The target was a TonB-dependent receptor plug domain-containing protein from Hymenobacter sp. APR13, possibly a single domain of it. Its binding site lay mainly on β-strands, where hydrophobic side chains were interspersed with polar and charged ones.

Target sequence: MGPRQAPGTIQLSQDLVLLANQTIAVRDLKSIVVTSDQYAGAVRGRGVSSGAGNIVLTYKSAAREAAFPVVIQSAQELQLLRDLSAYWRSQQVTALVMD

Starting binder, a nanobody numbered sequentially along its chain: QVQLQESGGGLVQAGGSLRLSCAASGTLYRIILMGWYRQAPGKERELVASIISGVITNYADSVKGRFTISRDNAKNTVYLQMNSLKPEDTAVYYCAVADKNRRDIYEVYDYWGQGTQVTVSS

Here is the predicted structure of the unmutated complex.
């Protein structure tokens, strides 16, 4: 059960948000907002980014929210997330990546 | 520790307006989510409005079009403009914030204000 032992692991696809113990359908969401300190190991002028951040979801059912910690592990993961964000926006989901 | 200071509650006639304010201070890093909740006697606390990273807003259906949440990014202060108030808006209103460094996957908000009473008379 390898993936269950990685707290903060989130898998994202065009249609799903997969968490350690639940699956959330993107079609149920009004917004998906990801913040992060770039990705783990990214070089800044003053140091090295942690990749740590949060994903905040709001549901089409307007009284509900969810927020989860995440770590973006690489430049490839950050770019994939930006590509997903563009796809979600094309599907009328408010999506934003702030790094 | 983050401290939340609420203001702007009170008594108002139906159809009137109030503006609530909540300033977050203390040991602030980055606040990713700020919101207003309310609780009427005998009811569960419910989300009224929230704002994510100062940009994305979310409203309960019962207040949409009447209430507006906004944030002053420089001051970590959130406002709730409440227009066209109805007696059913009567409740204690709570400010809540989530810090960027939160680690709990079961709690959305890390800090809560003490609440401010809003009473709407008919």

All structures and effects on binding described here came from computation, not experiment. Each mutant was made from, and compared with, the best design up to that point, called the current lead.

The CDR2 edit N58D gave a poorer predicted binder. Binder N58 had hydrogen-bonded to target K30 and rested against T58, whereas the mutant could not be placed reliably. Aspartate might seem a good partner for lysine, but its charge may have been unwelcome so near target E65.

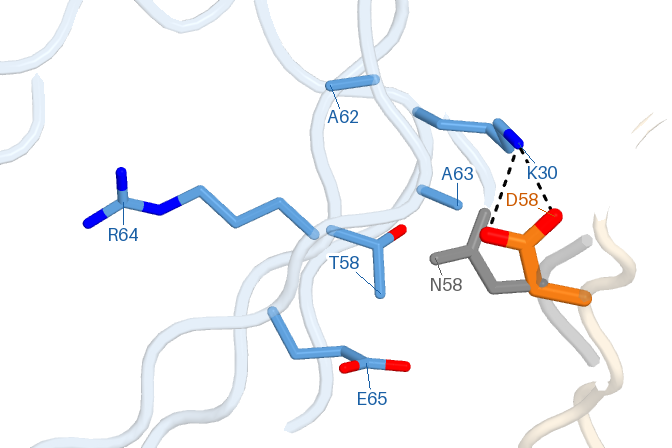
Binder edit N58D near target K30, T58 and E65, with the old side chain gray, the new one orange and target residues blue. These views use one predicted model apiece and draw its polar contacts as dashes; the discussion ignores those that don't recur across predictions.

R102L, in CDR3, left the ranking essentially unchanged and was not kept. The arginine had lain against target A67 and hydrogen-bonded to its backbone. Leucine touched target N54 instead, while binder I105 lost contact with target P69. The arginine's hydrogen bond therefore appeared dispensable.

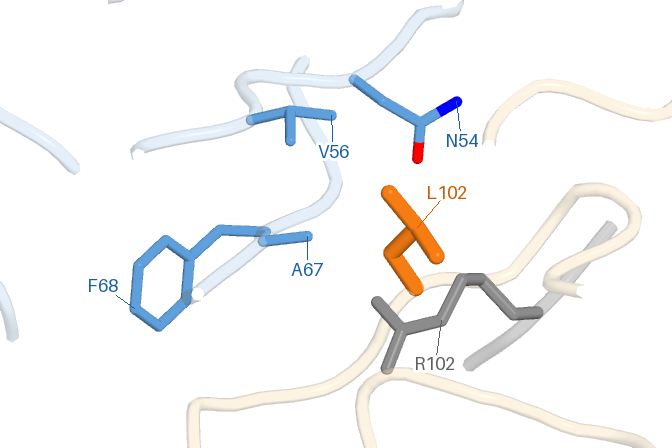
R102L near target N54 and A67, with the old binder laid onto the new pose.

The mutant combining I52M, R102F and Y109E ranked lower, and its pose was uncertain. In CDR2, binder I52 had nestled against target V33 and V56, while in CDR3, R102 and Y109 had hydrogen-bonded to target A67 and E65. Repulsion between the new glutamate and E65 was plausible, though no edit could be blamed individually.

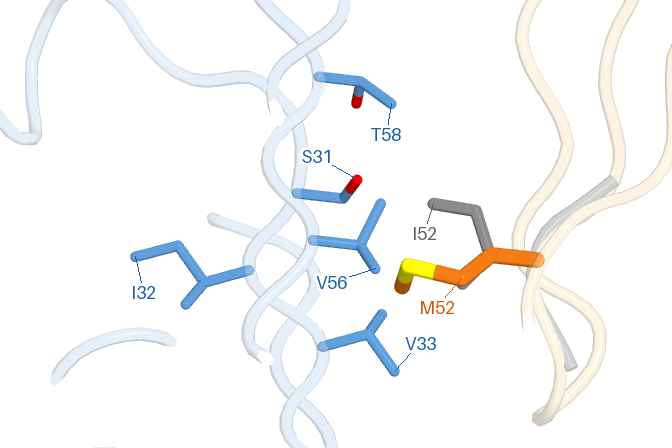
I52M near target V33 and V56, with the mutant laid onto the earlier design's pose.

Together, the CDR2 edits I52N, S53D and Y59N were predicted to diminish binding. Binder S53 had contacted target M98, and Y59 had only grazed target K30. No dependable pose emerged, perhaps because an amide and a carboxylate are costly to bury against valine and methionine.

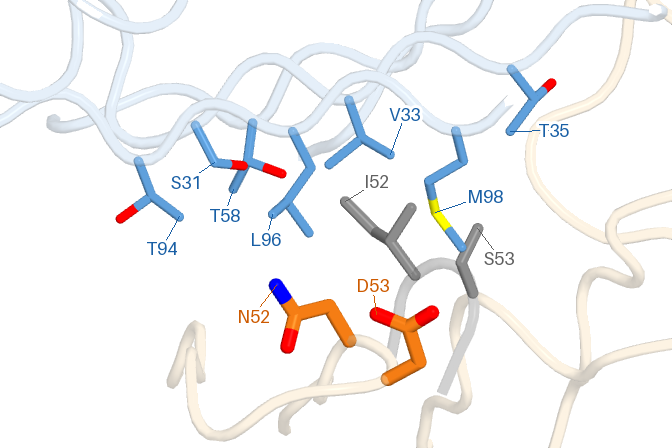
I52N and S53D near target V33, T35 and M98.

With I52F, V55M and V108H, the nanobody was a poorer predicted binder. Binder V55, in CDR2, had brushed target L96, and V108, in CDR3, had lain against target E65 and A66. All three replacements were larger and may have crowded the interface, but the model was too uncertain to show this.

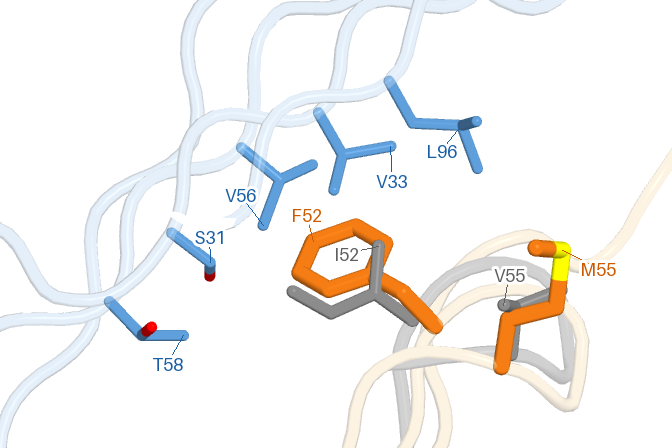
I52F and V55M near target V33, V56 and L96, with the mutant laid onto the earlier design's pose.

The combination of S50T, I52S and Y106L ranked lower and lacked a reliable pose. Binder S50, in CDR2, had hydrogen-bonded to target E65, while Y106, in CDR3, had only skimmed target N21. Threonine retained a hydroxyl, but serine at 52 would offer the target's valines little hydrophobic surface.

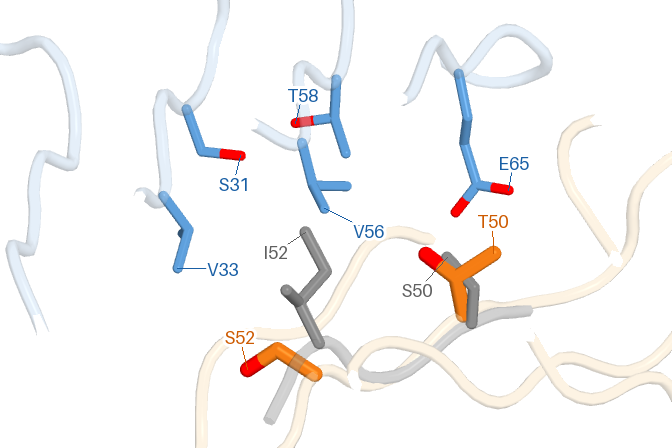
I52S and S50T near target V33, V56 and E65, with the mutant laid onto the earlier design's pose.

Changing CDR3 with K100Q, R103Y and V108Y was predicted to diminish binding. Binder K100 had bonded to target N54 through its backbone, which glutamine could also do, and R103 had made no persistent contact. Tyrosine may have been too bulky for the place of V108 beside target E65 and A66, although the mutant's position was unresolved.

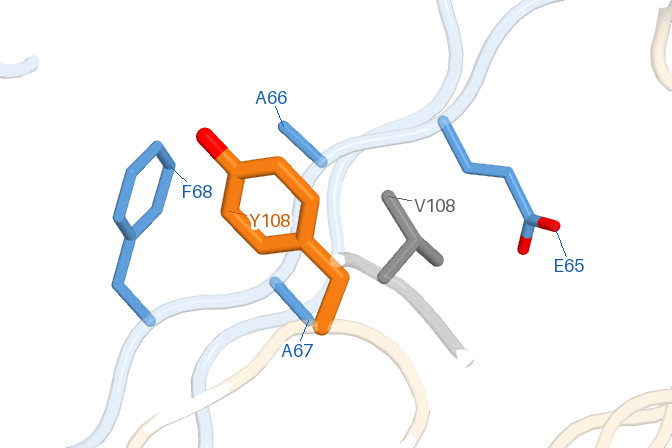
V108Y near target E65, A66 and A67.

L33V, S50F and Y109R together produced a poorer predicted binder, with no trustworthy pose. Binder L33, in CDR1, had contacted target V56, and valine would have a shorter reach. The other edits removed hydroxyls that had bonded to target E65, a loss that the new arginine may have been unable to offset.

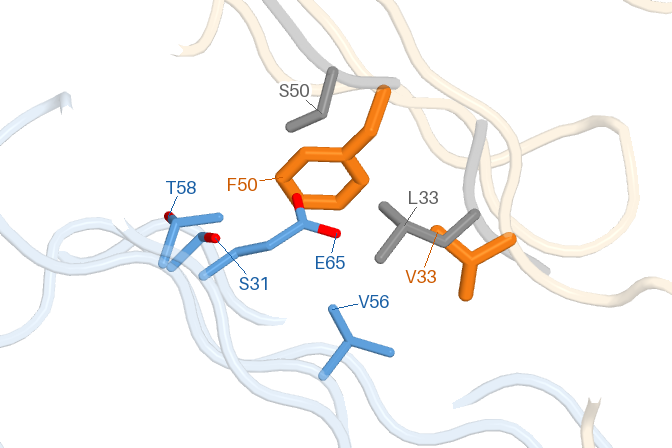
S50F and L33V near target V56 and E65.

The CDR3 edit A98R was predicted to boost binding greatly, and the mutant became the current lead. Alanine had made no lasting contact, whereas arginine hydrogen-bonded to target N54 and lay against A67. Binder R102 gave up its own contacts with A67. The long side chain at 98 apparently supplied both reach and a polar tip suited to the target's amide.

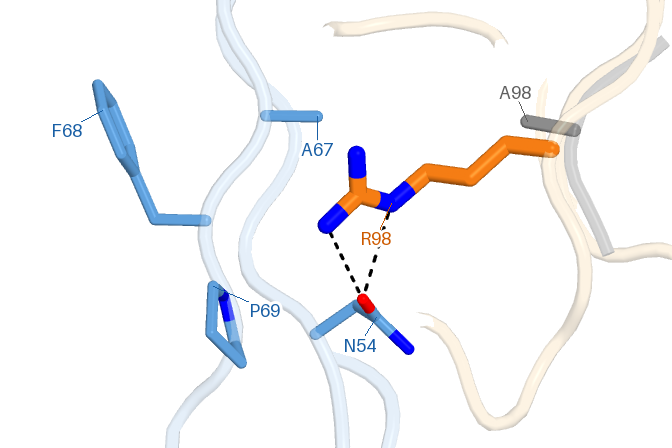
A98R near target N54 and A67.

L33P ranked far lower. The binder's leucine had covered target V56, and the proline mutant could not be positioned with confidence. Proline is shorter and restricts the backbone, so it may have both withdrawn a hydrophobic contact and distorted the end of CDR1.

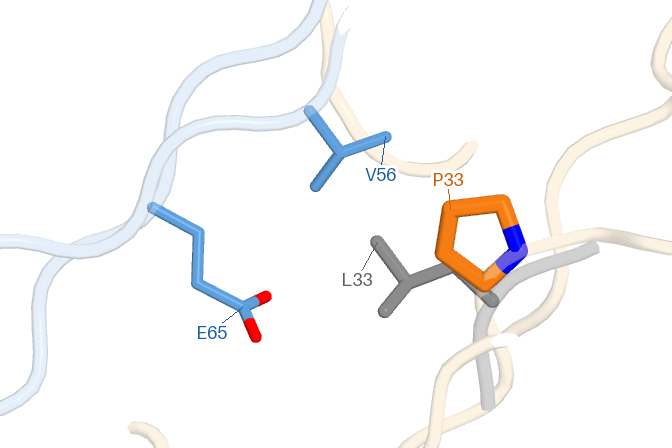
L33P near target V56 and E65.

K100N gave a better predicted binder and was carried forward. Asparagine preserved the lysine's backbone hydrogen bond to target N54, added bonds to that residue's side chain and backbone, and fitted against target T35 and G53. Elsewhere, binder R30 and I32 in CDR1 reached T35, and framework Y37 bonded to target E65. A short amide, able both to donate and to accept hydrogen bonds, seemed well matched to this polar patch.

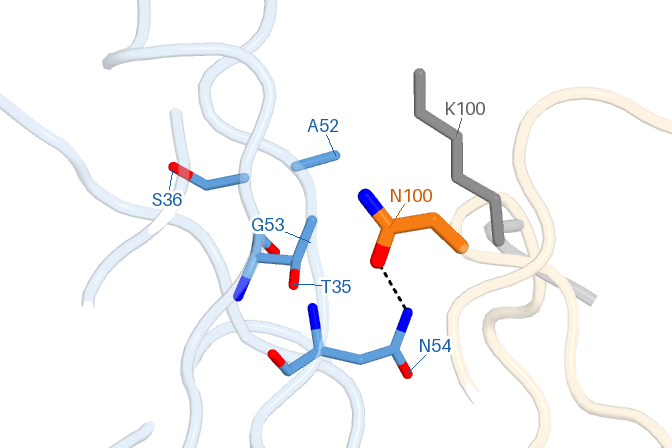
K100N near target T35, G53 and N54.

The R103F mutant ranked lower. In the current lead, binder R103 had come to bond with the backbone of target G53 and V70 and to rest on P69. Phenylalanine could not form those bonds and contacted target P7 instead. Binder N100 gained a bond to target T35 but lost one to the N54 backbone, and binder S53 lost its bond to T35.

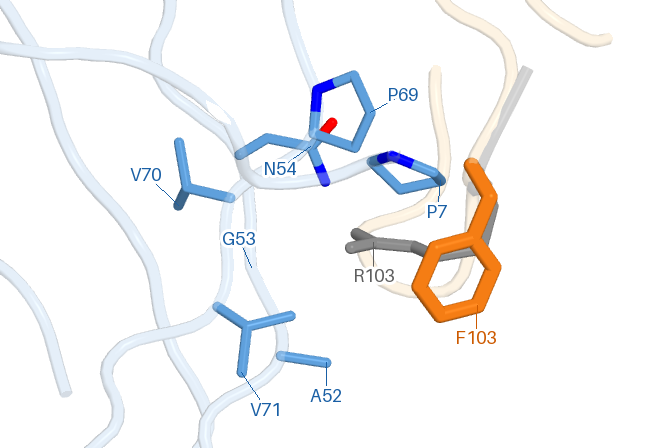
R103F near target P7, G53, P69 and V70.

Combining R103F with D104N and I105P was predicted to boost binding, and this mutant became the current lead. Binder F103 now lay against target P69, as did P105, like the isoleucine before it. Position 104 only grazed P69 before and after. The bonds of R103 were again lost, along with a few other contacts, but binder R30 bonded to the backbone of target M98, R98 settled against N54, and N100 bonded to T35.

Because R103F alone had ranked lower, the gain required one or both accompanying edits. They may have shaped CDR3 so that the aromatic ring met P69, but their contributions were not separated.

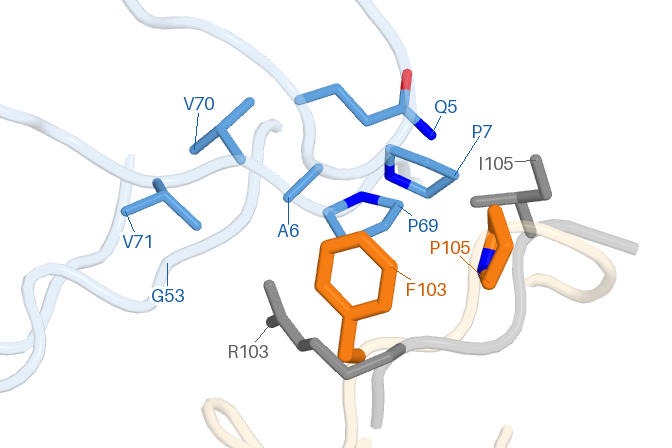
R103F and I105P near target P7, P69 and V70.

R98Q yielded a much poorer predicted binder. Glutamine made only glancing contact with target N54, V56 and A67, losing the arginine's hydrogen bond and close fit. Binder V108 gained contact with A67, but R30, I32 and N100 each lost interactions. Like the original alanine, glutamine was probably too short to do the arginine's job.

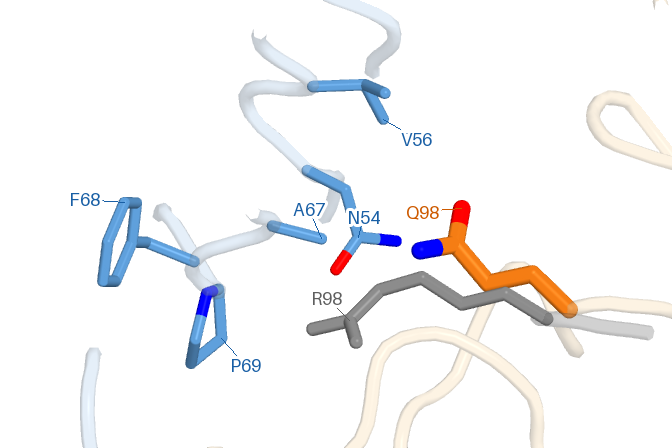
R98Q near target N54, V56 and A67.

Y109W was predicted to diminish binding. The binder's tyrosine had lain against target E65 and hydrogen-bonded to it, whereas tryptophan scarcely reached it. Binder N58 picked up a bond to E65, but R30 lost its bonds to the backbone of target S36 and M98, and I32 left N54. The tyrosine hydroxyl seemed better placed for the carboxylate than the indole nitrogen.

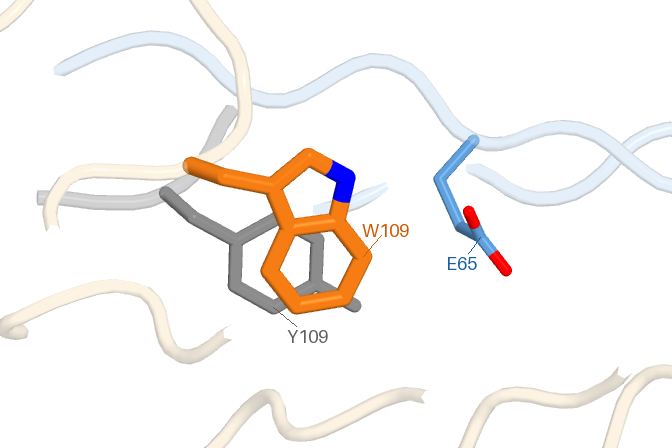
Y109W near target E65.

With I32W in CDR1, the mutant ranked lower. Isoleucine had fitted against target T35 and N54, while tryptophan kept T35 and exchanged N54 for M98. Binder R30 lost its bonds to the target backbone, as did N100 at target A52, suggesting that the large ring disturbed its neighbors.

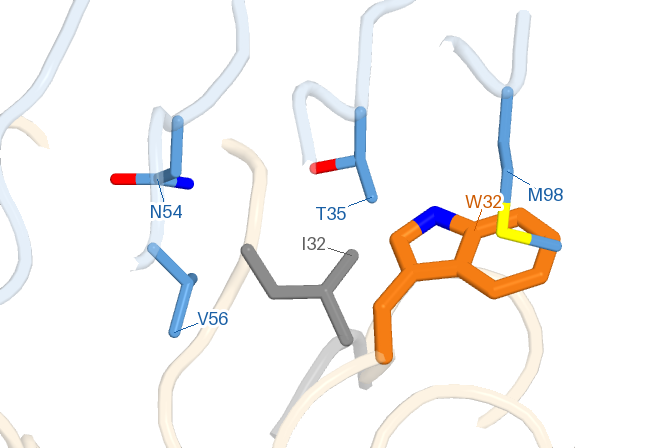
I32W near target T35, N54 and M98.

The N104W mutant was a far poorer predicted binder. Asparagine had only brushed target P69, and tryptophan made no sustained contact. Binder R30 lost its bonds to the target backbone, and R98 fitted less closely against N54. The slight contact at 104 did not explain so large a drop, which may have reflected an altered loop shape.

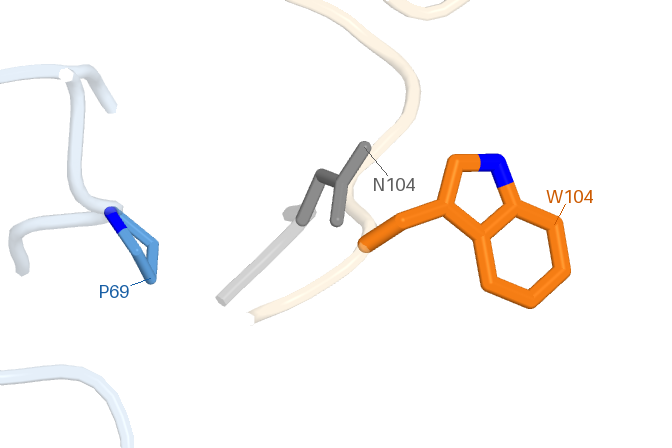
N104W near target P69.

The best design overall carried A98R, K100N, R103F, D104N and I105P, all in CDR3. It ranked far higher than the starting nanobody, and its interface was modelled with confidence.

Final sequence: QVQLQESGGGLVQAGGSLRLSCAASGTLYRIILMGWYRQAPGKERELVASIISGVITNYADSVKGRFTISRDNAKNTVYLQMNSLKPEDTAVYYCAVRDNNRFNPYEVYDYWGQGTQVTVSS

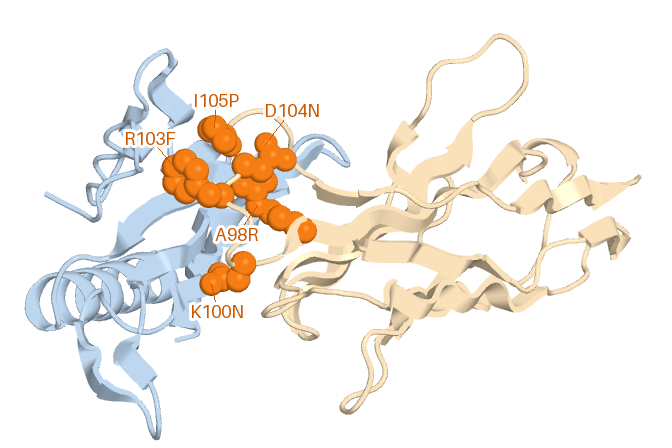
The final complex, with the target pale blue, the binder pale orange and side chains that differ from the start shown as orange spheres.

For this target, the predictions favored a long arginine at binder position 98 and a short amide at 100, both hydrogen-bonding to target N54. They favored keeping aliphatic side chains at binder 32 and 33, against target T35, N54 and V56, and tyrosine at 109, which joined binder Y37 and S50 in bonding to target E65. Binder I52 also seemed worth keeping against target V33 and V56, although it was only ever changed alongside other residues. Near target P69, binder F103 was favored in the company of N104 and P105, but not alone. The binder edits to avoid were aspartate at 58, proline at 33, glutamine at 98, and tryptophan at 32, 104 or 109.